The starting design was a 119-residue nanobody, modelled against a largely helical face of a DUF4332 domain-containing protein from Verrucomicrobiota. All structures and shifts in binding described here were computed, and none was checked by experiment.

Target sequence: MLFFMAEKKKVDYAALESPFMRIPRMNVRAARALLDLGFKEVYQLRGRDPDSIFSDLKKIKKNPSADILNFIKIAVDFAESGDNF

Starting nanobody: QVQLVESGGGMVQPGGSLRLSCAASGFTSDDYISSWVRRAPGKGPEWVSYILSNGNFILYADSVKGRFTISRDNAKNTLYLQMNSLKPEDTALYYCARRRFRPYRKKYWGQGTQVTVSS

Here is the predicted structure of the unmutated complex.
């Protein structure tokens, strides 16, 4: 029963276990993007401009998904929400 | 003047439903992220749902997924949260919020509307 196996995508455990995955329904590719940009903790997103973060991502990745920008916007807002509530 | 005003809260029994509204006024036609956030007694804020300005990107907290629905009526400049199958743990003060990052960062909050789920 070795008909054909599609190549399995590698599981990115570092991204899945990152602090960014504590953001509800966070996309693992967006968490990976934040890690690749040198972010380590959610609080480091405070005060950052999501479009600027996405611009930096474009410098290190070709044609990143536009959905990553949407998740970055959510992540920055989430990081800042507890401070003024 | 910029304003967000929540309404639709109240008392309801477990299993019941409520529809929250958040009327926005004084906002320009900018790219906002709209959200619902709740605060239960003695607890910090808990994010409930996000909707981006184009309506095509929606997220829910796991605790409410399948029971709550966020929506928006752009003609009325109003954000909604339909809450079904309510549980006692949903008891909280519910706030709507709008977040803008450009041309400059700002976040606006409503005053909150109380939801109480009790037998």
């Amino acid at each position: 029963m070795l008909f054909f196996m599609a190549e399995k995508k590698k599981v990115d455990y570092a991204a899945l276990e990152s602090p960014f995955m504590r953001i509800p329904r966070m996309n693992v590719r967006a968490a990976r993007a934040l890690l690749d940009l040198g972010f380590k903790e959610v609080y480091q997103l405070r005060g950052r401009d999501p479009d600027s973060i996405f611009s930096d991502l474009k410098k290190i990745k070709k044609n990143p998904s536009a959905d990553i920008l949407n998740f970055i916007k959510i992540a920055v807002d989430f990081a800042e929400s507890g401070d003024n509530f | 003047q910029v304003q967000l005003v929540e309404s639709g809260g109240g008392m309801v029994q477990p299993g019941g439903s409520l529809r929250l509204s958040c009327a926005a006024s004084g906002f320009t036609s900018d790219d906002y992220i709209s959200s619902w956030v709740r605060r239960a007694p003695g607890k910090g804020p808990e994010w409930v749902s996000y909707i981006l300005s184009n309506g095509n990107f929606i997220l829910y907290a796991d605790s409410v997924k399948g029971r709550f629905t966020i929506s928006r009526d752009n003609a009325k400049n109003t954000l909604y949260l339909q809450m079904n199958s309510l549980k006692p743990e949903d008891t909280a003060l519910y706030y709507c919020a709008r977040r803008r990052f450009r041309p400059y960062r700002k976040k606006y909050w409503g005053q909150g509307t109380q939801v109480t789920v009790s037998s």

Residues are numbered sequentially along each chain, not by an antibody scheme. The binder's CDR3 loop presented Arg99, Arg102, Arg105 and Lys107 to the target's acidic Asp49, Asp51, Asp77 and Glu80, with binder Phe101 lying among them. From CDR2, Tyr50, Leu52, Phe57 and Leu59 covered the target helix between Asn70 and Asp77. CDR1 met target Lys73, while the framework reached target Pro24, Arg25 and Phe85. This design was the first baseline, meaning the best design so far, from which each round's variant was made.

## Round 1: positions 57 and 102

The binder received Phe57→Met and Arg102→Leu. Phe57 had rested on target Asn70 and Phe71, and Arg102 had formed salt bridges with target Asp49 and Asp51.

The variant was predicted to bind far less tightly than the baseline and was dropped. It had no reliable pose to inspect, but leucine cannot pair with aspartates, so the missing charge was a plausible cause.

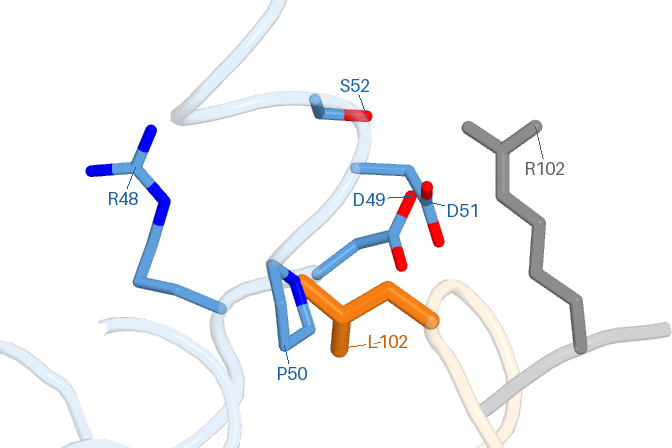
Arg102→Leu overlaid on the baseline pose near target Asp49 and Asp51, with the old side chain gray, the new one orange and target residues blue. In every panel, a dashed line is a polar contact in that particular model; only those that persist from model to model count as bonds in the text.

## Round 2: aromatic rings in all three loops

This round combined Ile33→Trp, Phe57→Tyr, Arg102→Tyr and Arg105→His. On the target, Ile33 had touched Lys73, Phe57 the helix, and Arg102 the aspartate pair. Arg105 had paired with target Glu80 and hydrogen-bonded to the backbone of Gly47 and Arg48.

The variant was expected to associate far less readily, so the baseline stood. Its placement was uncertain, though added bulk and reduced positive charge could each have hurt.

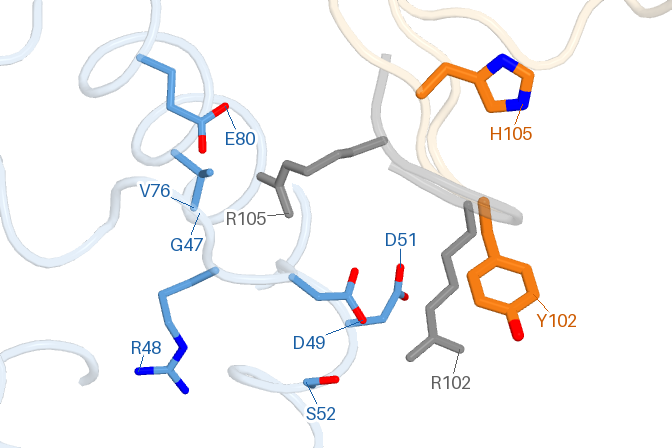
Arg105→His and Arg102→Tyr on the baseline pose, near target Gly47, Asp49, Asp51 and Glu80.

## Round 3: positions 33, 101 and 102

Ile33→Trp came with Phe101→Tyr and Arg102→Gly. Ile33 had touched target Lys73, Phe101 had nestled against target Pro50, Lys73, Val76 and Asp77, and Arg102 had held the aspartate pair.

Together, the changes decreased predicted affinity and were discarded. Trp33 reached target Lys73 and Asp77, but Tyr101 kept only Lys73, and Gly102 made no lasting contact. A looser CDR3 grip probably outweighed the gains elsewhere.

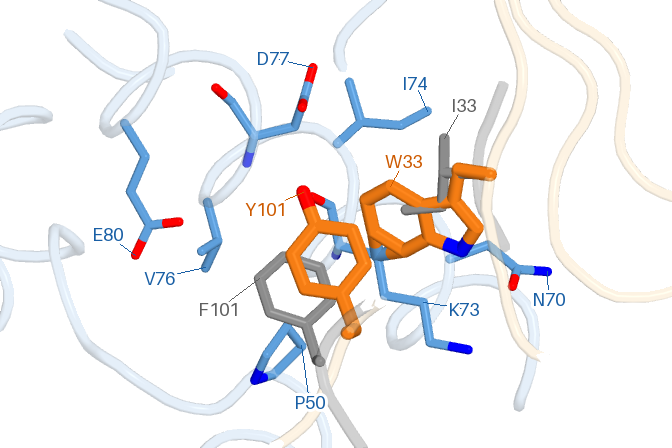
Phe101→Tyr and Ile33→Trp beside target Pro50, Lys73, Val76 and Asp77.

## Round 4: positions 33, 57 and 107

Ile33→Phe and Phe57→Leu altered residues lying on the target helix, while Lys107→Arg replaced one that had paired with target Asp77 and hydrogen-bonded to Ser81.

The modelled complex was much weaker than the baseline, which stayed. No dependable pose emerged to explain why, although every change preserved its residue's charge.

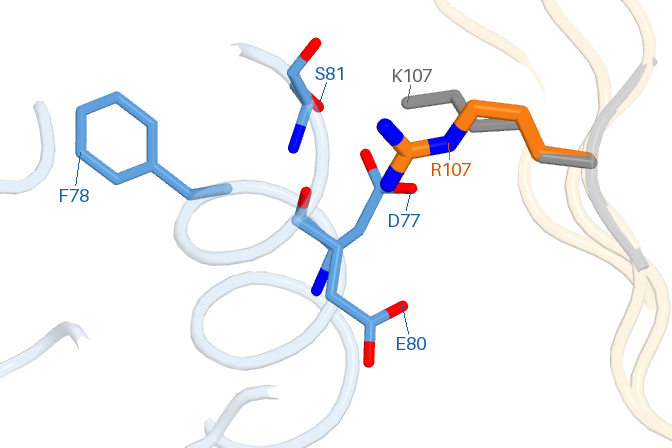
Lys107→Arg on the baseline pose, near target Asp77, Glu80 and Ser81.

## Round 5: positions 59 and 105

The changes were Leu59→Glu and Arg105→Leu. Leu59 had leaned on target Phe71 and Ile74, and Arg105 had linked target Glu80 with the loop at Gly47.

The variant was predicted to associate less readily and was set aside. Glu59 formed a salt bridge with target Arg25, and Leu105 lay against target Gly47, Val76 and Glu80. However, binder Tyr50 lost its hydrogen bond to target Asp77. The new ion pair apparently did not repay the contacts given up.

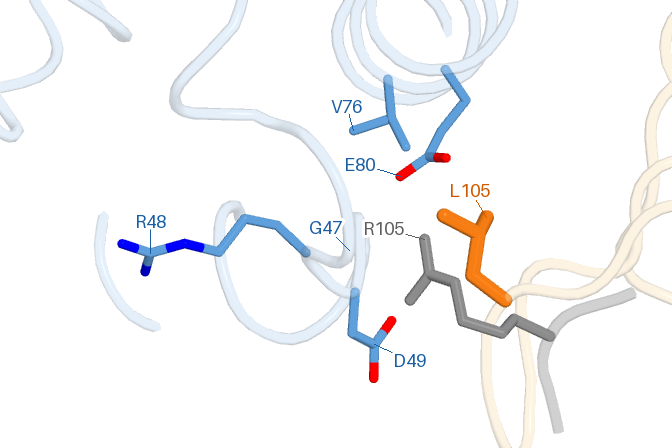
Arg105→Leu beside target Gly47, Val76 and Glu80.

## Round 6: across CDR2 and CDR3

Tyr50→Phe, Leu59→Glu, Arg102→His and Lys107→Asn were tried together. Tyr50 and Lys107 had both engaged target Asp77, Leu59 the helix's hydrophobic side, and Arg102 the aspartate pair.

Computed affinity fell sharply, leaving the baseline in place. The nanobody moved to another site, with Phe50 on target Val11 and Leu16, and Glu59 paired with target Lys9. Stripping partners from the acidic patch likely undermined the original pose.

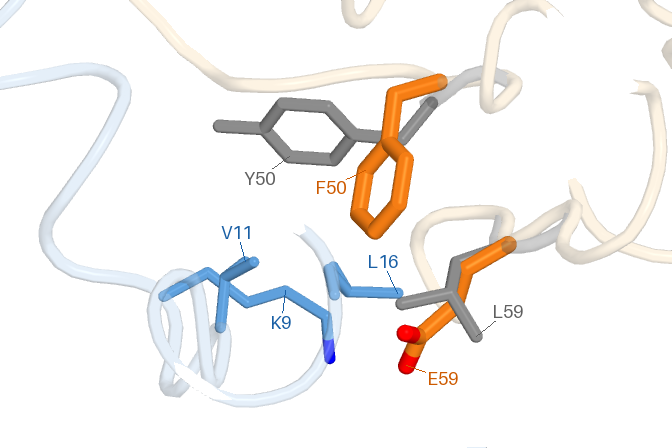
Tyr50→Phe and Leu59→Glu near target Lys9, Val11 and Leu16, with the baseline binder overlaid on the variant's pose.

## Round 7: positions 101 and 105

Phe101→Arg replaced the ring lying against target Pro50 and Lys73, and Arg105→Lys shortened the partner of target Glu80.

Predicted binding was far less tight, and neither change was kept. The variant could not be placed with confidence. An arginine next to target Lys73 may have exchanged useful packing for repulsion, even on this mostly acidic surface.

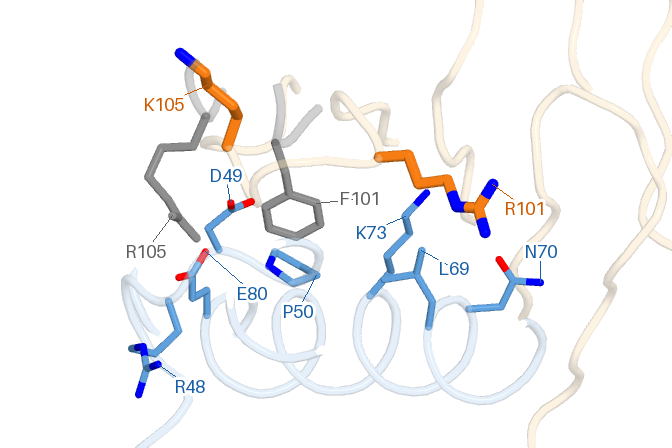
Phe101→Arg and Arg105→Lys on the baseline pose, near target Pro50, Lys73 and Glu80.

## Round 8: position 57 and CDR3

Phe57→Met joined Arg99→His, Phe101→Gln and Arg102→Asn. The phenylalanines had lain against the target helix, Arg99 had bridged target Asp77 and Glu80, and Arg102 had held Asp49 and Asp51.

The variant was computed to associate much less readily and was rejected. No clear pose resulted, perhaps because aromatic packing and charge pairing were removed at once.

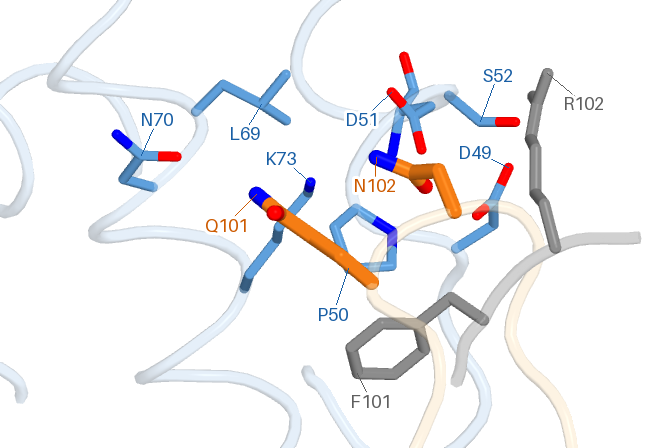
Phe101→Gln and Arg102→Asn on the baseline pose, near target Asp49, Pro50, Asp51 and Lys73.

## Round 9: positions 33 and 105

Ile33→Asp changed a residue touching target Lys73, and Arg105→Trp changed one spanning target Gly47 and Glu80.

The pair greatly decreased predicted affinity, so the baseline held. Without a trustworthy pose the cause remained open, although burying an aspartate or fitting a bulky tryptophan could each have been costly.

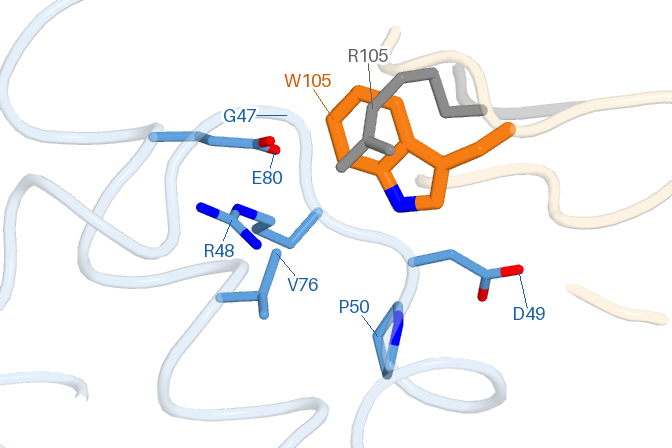
Arg105→Trp with target Gly47, Arg48, Val76 and Glu80.

## Round 10: CDR2 and position 102

The binder received Leu52→Asp, Asn54→Lys, Gly55→Asp and Arg102→Lys. Leu52 had touched target Asn70, Asn54 and Gly55 had lacked stable contacts, and Arg102 had held the aspartate pair.

The variant was predicted to bind more tightly and became the baseline, carrying all four changes forward. Asp52 and Asp55 hydrogen-bonded to target Asn70, and Asp52 also formed a salt bridge with target Lys73, which Lys54 merely grazed. Lys102 preserved the bridges to target Asp49 and Asp51, and binder Ile33 gained contact with target Ile74 and Asp77. Acidic partners probably suited the helix's amide and amine groups, though no single change could be credited.

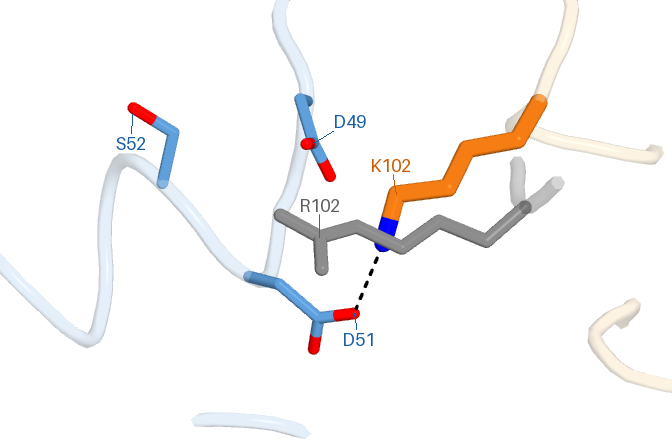
Arg102→Lys beside target Asp49, Asp51 and Ser52.

## Round 11: neutral polar side chains

Next came Asp52→Gln, Asp55→Ser, Lys102→Asn and Tyr104→Ser. The binder's aspartates had engaged target Asn70, with Asp52 also reaching Lys73. Lys102 had paired with target Asp49 and Asp51, while Tyr104 had no regular partner.

The variant was expected to associate far less readily and was dropped. Its pose was unresolved, but the result suggested that neutral hydrogen-bonding groups could not stand in for these charges.

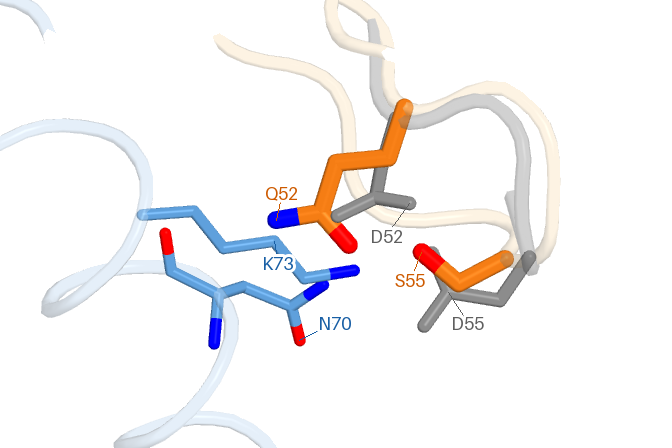
Asp52→Gln and Asp55→Ser on the baseline pose, near target Asn70 and Lys73.

## Round 12: positions 58, 104 and 105

This round made Ile58→Thr, Tyr104→Lys and Arg105→Ile. Neither Ile58 nor Tyr104 had consistently touched the target, and in this baseline Arg105 only brushed target Glu80.

The changes increased predicted affinity, and all three entered the baseline. Ile105 settled against target Gly47 and Glu80, while Thr58 and Lys104 made no persistent contact. Binder Arg99 exchanged its salt bridge with target Glu80 for a hydrogen bond to Ser81. With Arg105 already contributing little contact, a compact hydrophobic residue may have fitted better, while Lys104 maintained the loop's net charge.

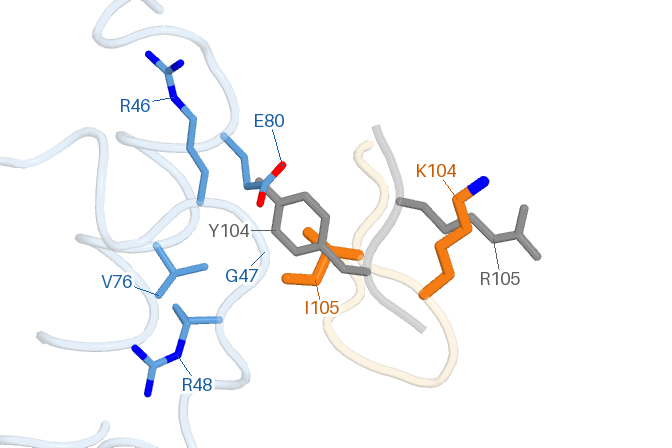
Arg105→Ile and Tyr104→Lys with target Gly47, Val76 and Glu80.

## Round 13: positions 33 and 56

Ile33→Leu was paired with Asn56→Gly. Ile33 had rested on target Lys73, Ile74 and Asp77, whereas Asn56 had no stable contact.

The modelled complex was tighter, making this variant the baseline. Leu33 kept target Lys73 and Ile74, and Gly56 stayed unengaged. Binder Tyr50 now reached target Phe85, Asp52 packed against target Lys73, and the backbone of binder Tyr60 hydrogen-bonded to target Arg25, although Leu59 and Ile105 lost some packing. A reshaped side chain or a more flexible turn may have let the binder settle more favorably.

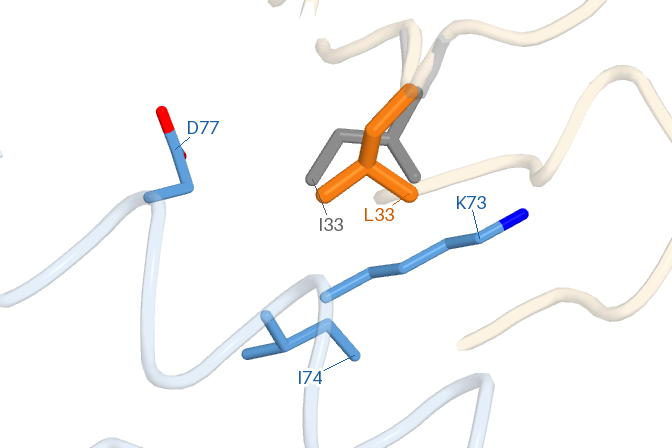
Ile33→Leu beside target Lys73, Ile74 and Asp77.

## Round 14: smaller side chains

The changes were Asp31→Gly, Phe57→Leu and Ile105→Val. Asp31 had paired with target Lys73 while sitting near the like-charged Asp51. Phe57 had covered target Asn70 and Phe71, and Ile105 had touched target Glu80.

The variant was predicted to associate far less readily and was discarded. Gly31 and Val105 lost steady contact, and Leu57 reached only target Asn70. The shorter side chains seemed unable to span the gaps.

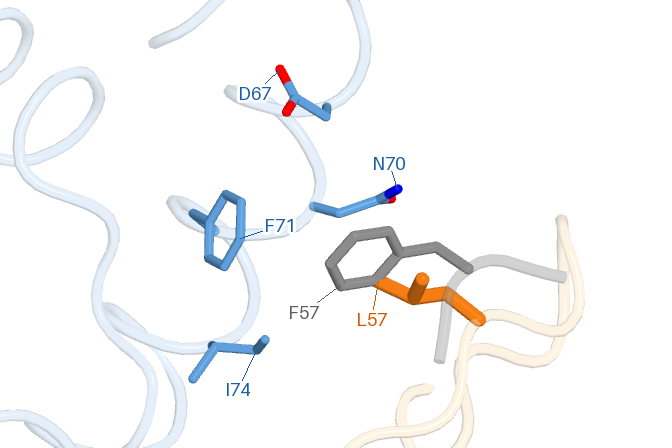
Phe57→Leu with target Asn70, Phe71 and Ile74.

## Round 15: the basic residues of CDR3

Arg99→Ser, Lys102→Arg and Lys107→His came together. Arg99 and Lys107 had formed salt bridges with target Asp77, and Lys102 with target Asp49 and Asp51.

The changes sharply decreased computed affinity and were not kept. Ser99 and His107 hydrogen-bonded to target Asp77 without salt bridges, and Arg102 paired only with target Asp49. Since arginine had served at position 102 in the starting design, lost charge around target Asp77 was the likelier cause.

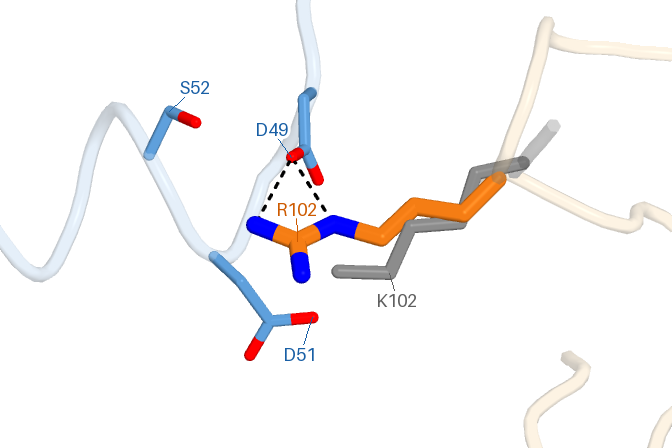
Lys102→Arg beside target Asp49, Asp51 and Ser52.

## Round 16: positions 57, 99, 101 and 102

The binder received Phe57→Ile, Arg99→Phe, Phe101→Gln and Lys102→Asn. Phe57 had covered target Asn70 and Phe71, and Phe101 target Pro50, Lys73 and Val76. Arg99 and Lys102 had paired with the target's aspartates.

The variant was modelled as binding far less tightly, so the baseline remained. No convincing pose was found, and a ring at position 99 presumably could not offset the lost packing and charges.

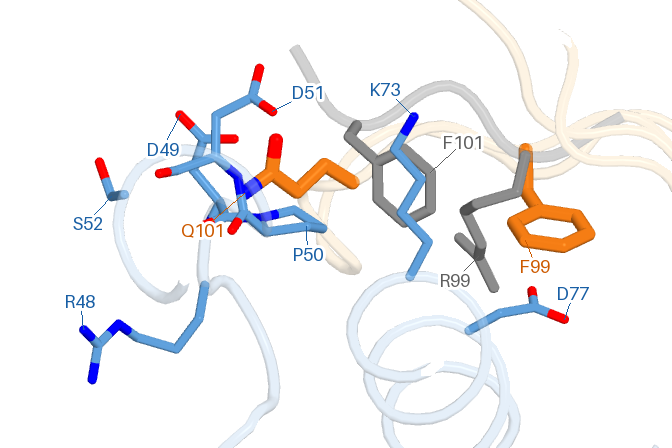
Phe101→Gln and Arg99→Phe on the baseline pose, near target Pro50, Lys73 and Asp77.

## Round 17: rearranged charges

Asp52→Leu, Lys54→Asp, Arg100→Glu and Ile105→Arg were combined. Asp52 had held target Asn70 and Lys73, Lys54 had grazed that lysine, Arg100 had lacked a steady partner, and Ile105 had touched target Glu80.

The variant was expected to associate much less readily and was rejected. Arg105 regained target Gly47 and the Glu80 salt bridge, but Leu52 kept only target Asn70, and binder Leu33 left target Lys73. Asp54 and Glu100 made little or no contact. A weaker hold on Lys73, plus added negative charge near an acidic surface, probably outweighed the gains.

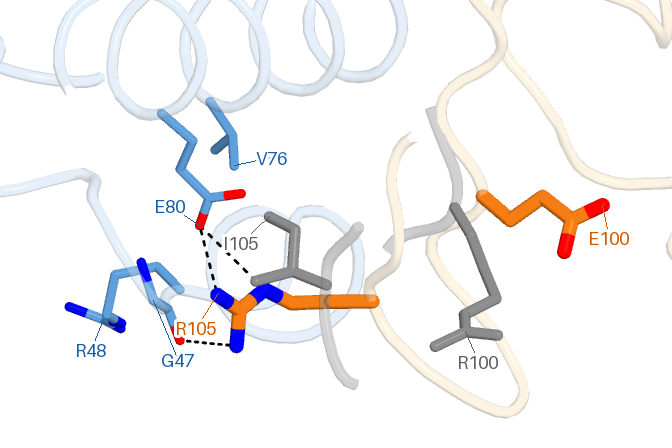
Ile105→Arg and Arg100→Glu with target Gly47, Arg48 and Glu80.

## Round 18: positions 57 and 102

Phe57→Lys replaced the ring on target Asn70 and Phe71, and Lys102→Tyr replaced the partner of target Asp49 and Asp51.

The changes greatly decreased predicted affinity and were dropped. The binder adopted a different pose in which neither new residue stably met the target, suggesting that one or both old residues had helped to orient it.

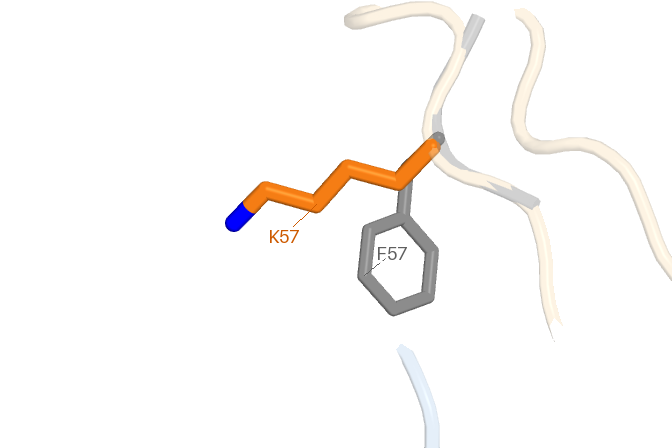
Phe57→Lys, with the baseline binder overlaid on the variant's pose.

## The resulting design

The best design came from round 13 and was predicted to bind far better than the start. It carried Ile33→Leu, Leu52→Asp, Asn54→Lys, Gly55→Asp, Asn56→Gly, Ile58→Thr, Arg102→Lys, Tyr104→Lys and Arg105→Ile.

Final sequence: QVQLVESGGGMVQPGGSLRLSCAASGFTSDDYLSSWVRRAPGKGPEWVSYIDSKDGFTLYADSVKGRFTISRDNAKNTLYLQMNSLKPEDTALYYCARRRFKPKIKKYWGQGTQVTVSS

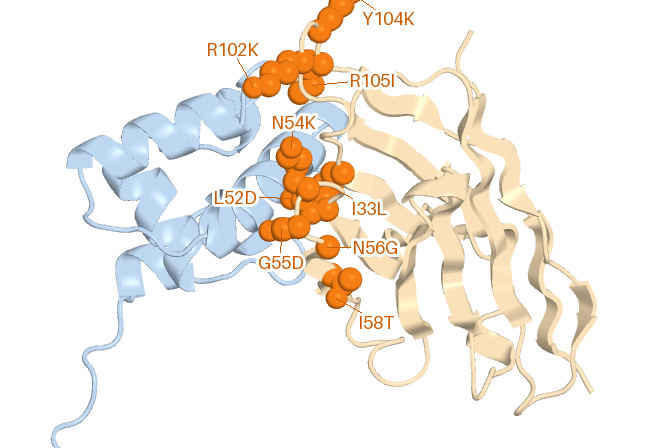
The final complex, with the target pale blue, the binder pale orange and side chains that differ from the start as orange spheres.

Because changes always came in groups, preferences at single positions remained inferences. The predictions favored positive CDR3 side chains facing the target's acids: Arg99 and Lys107 for target Asp77, and lysine or arginine at 102 for target Asp49 and Asp51. Around target Asn70 and Lys73 they favored the opposite charge, supplied by binder Asp31, Asp52 and Asp55.

For packing, they favored binder Phe57 against target Phe71, Phe101 against target Pro50, Lys73 and Val76, and Tyr50 with its hydrogen bond to target Asp77. Medium-sized aliphatic residues completed the fit, with leucine at binder positions 33 and 59 and, in the later designs, isoleucine at 105.

The predictions argued against replacing either phenylalanine, removing the charge at binder position 99, 102 or 107, and putting aromatic rings at 33 or 105. They favored keeping that aromatic and charged core intact while refining the residues around it.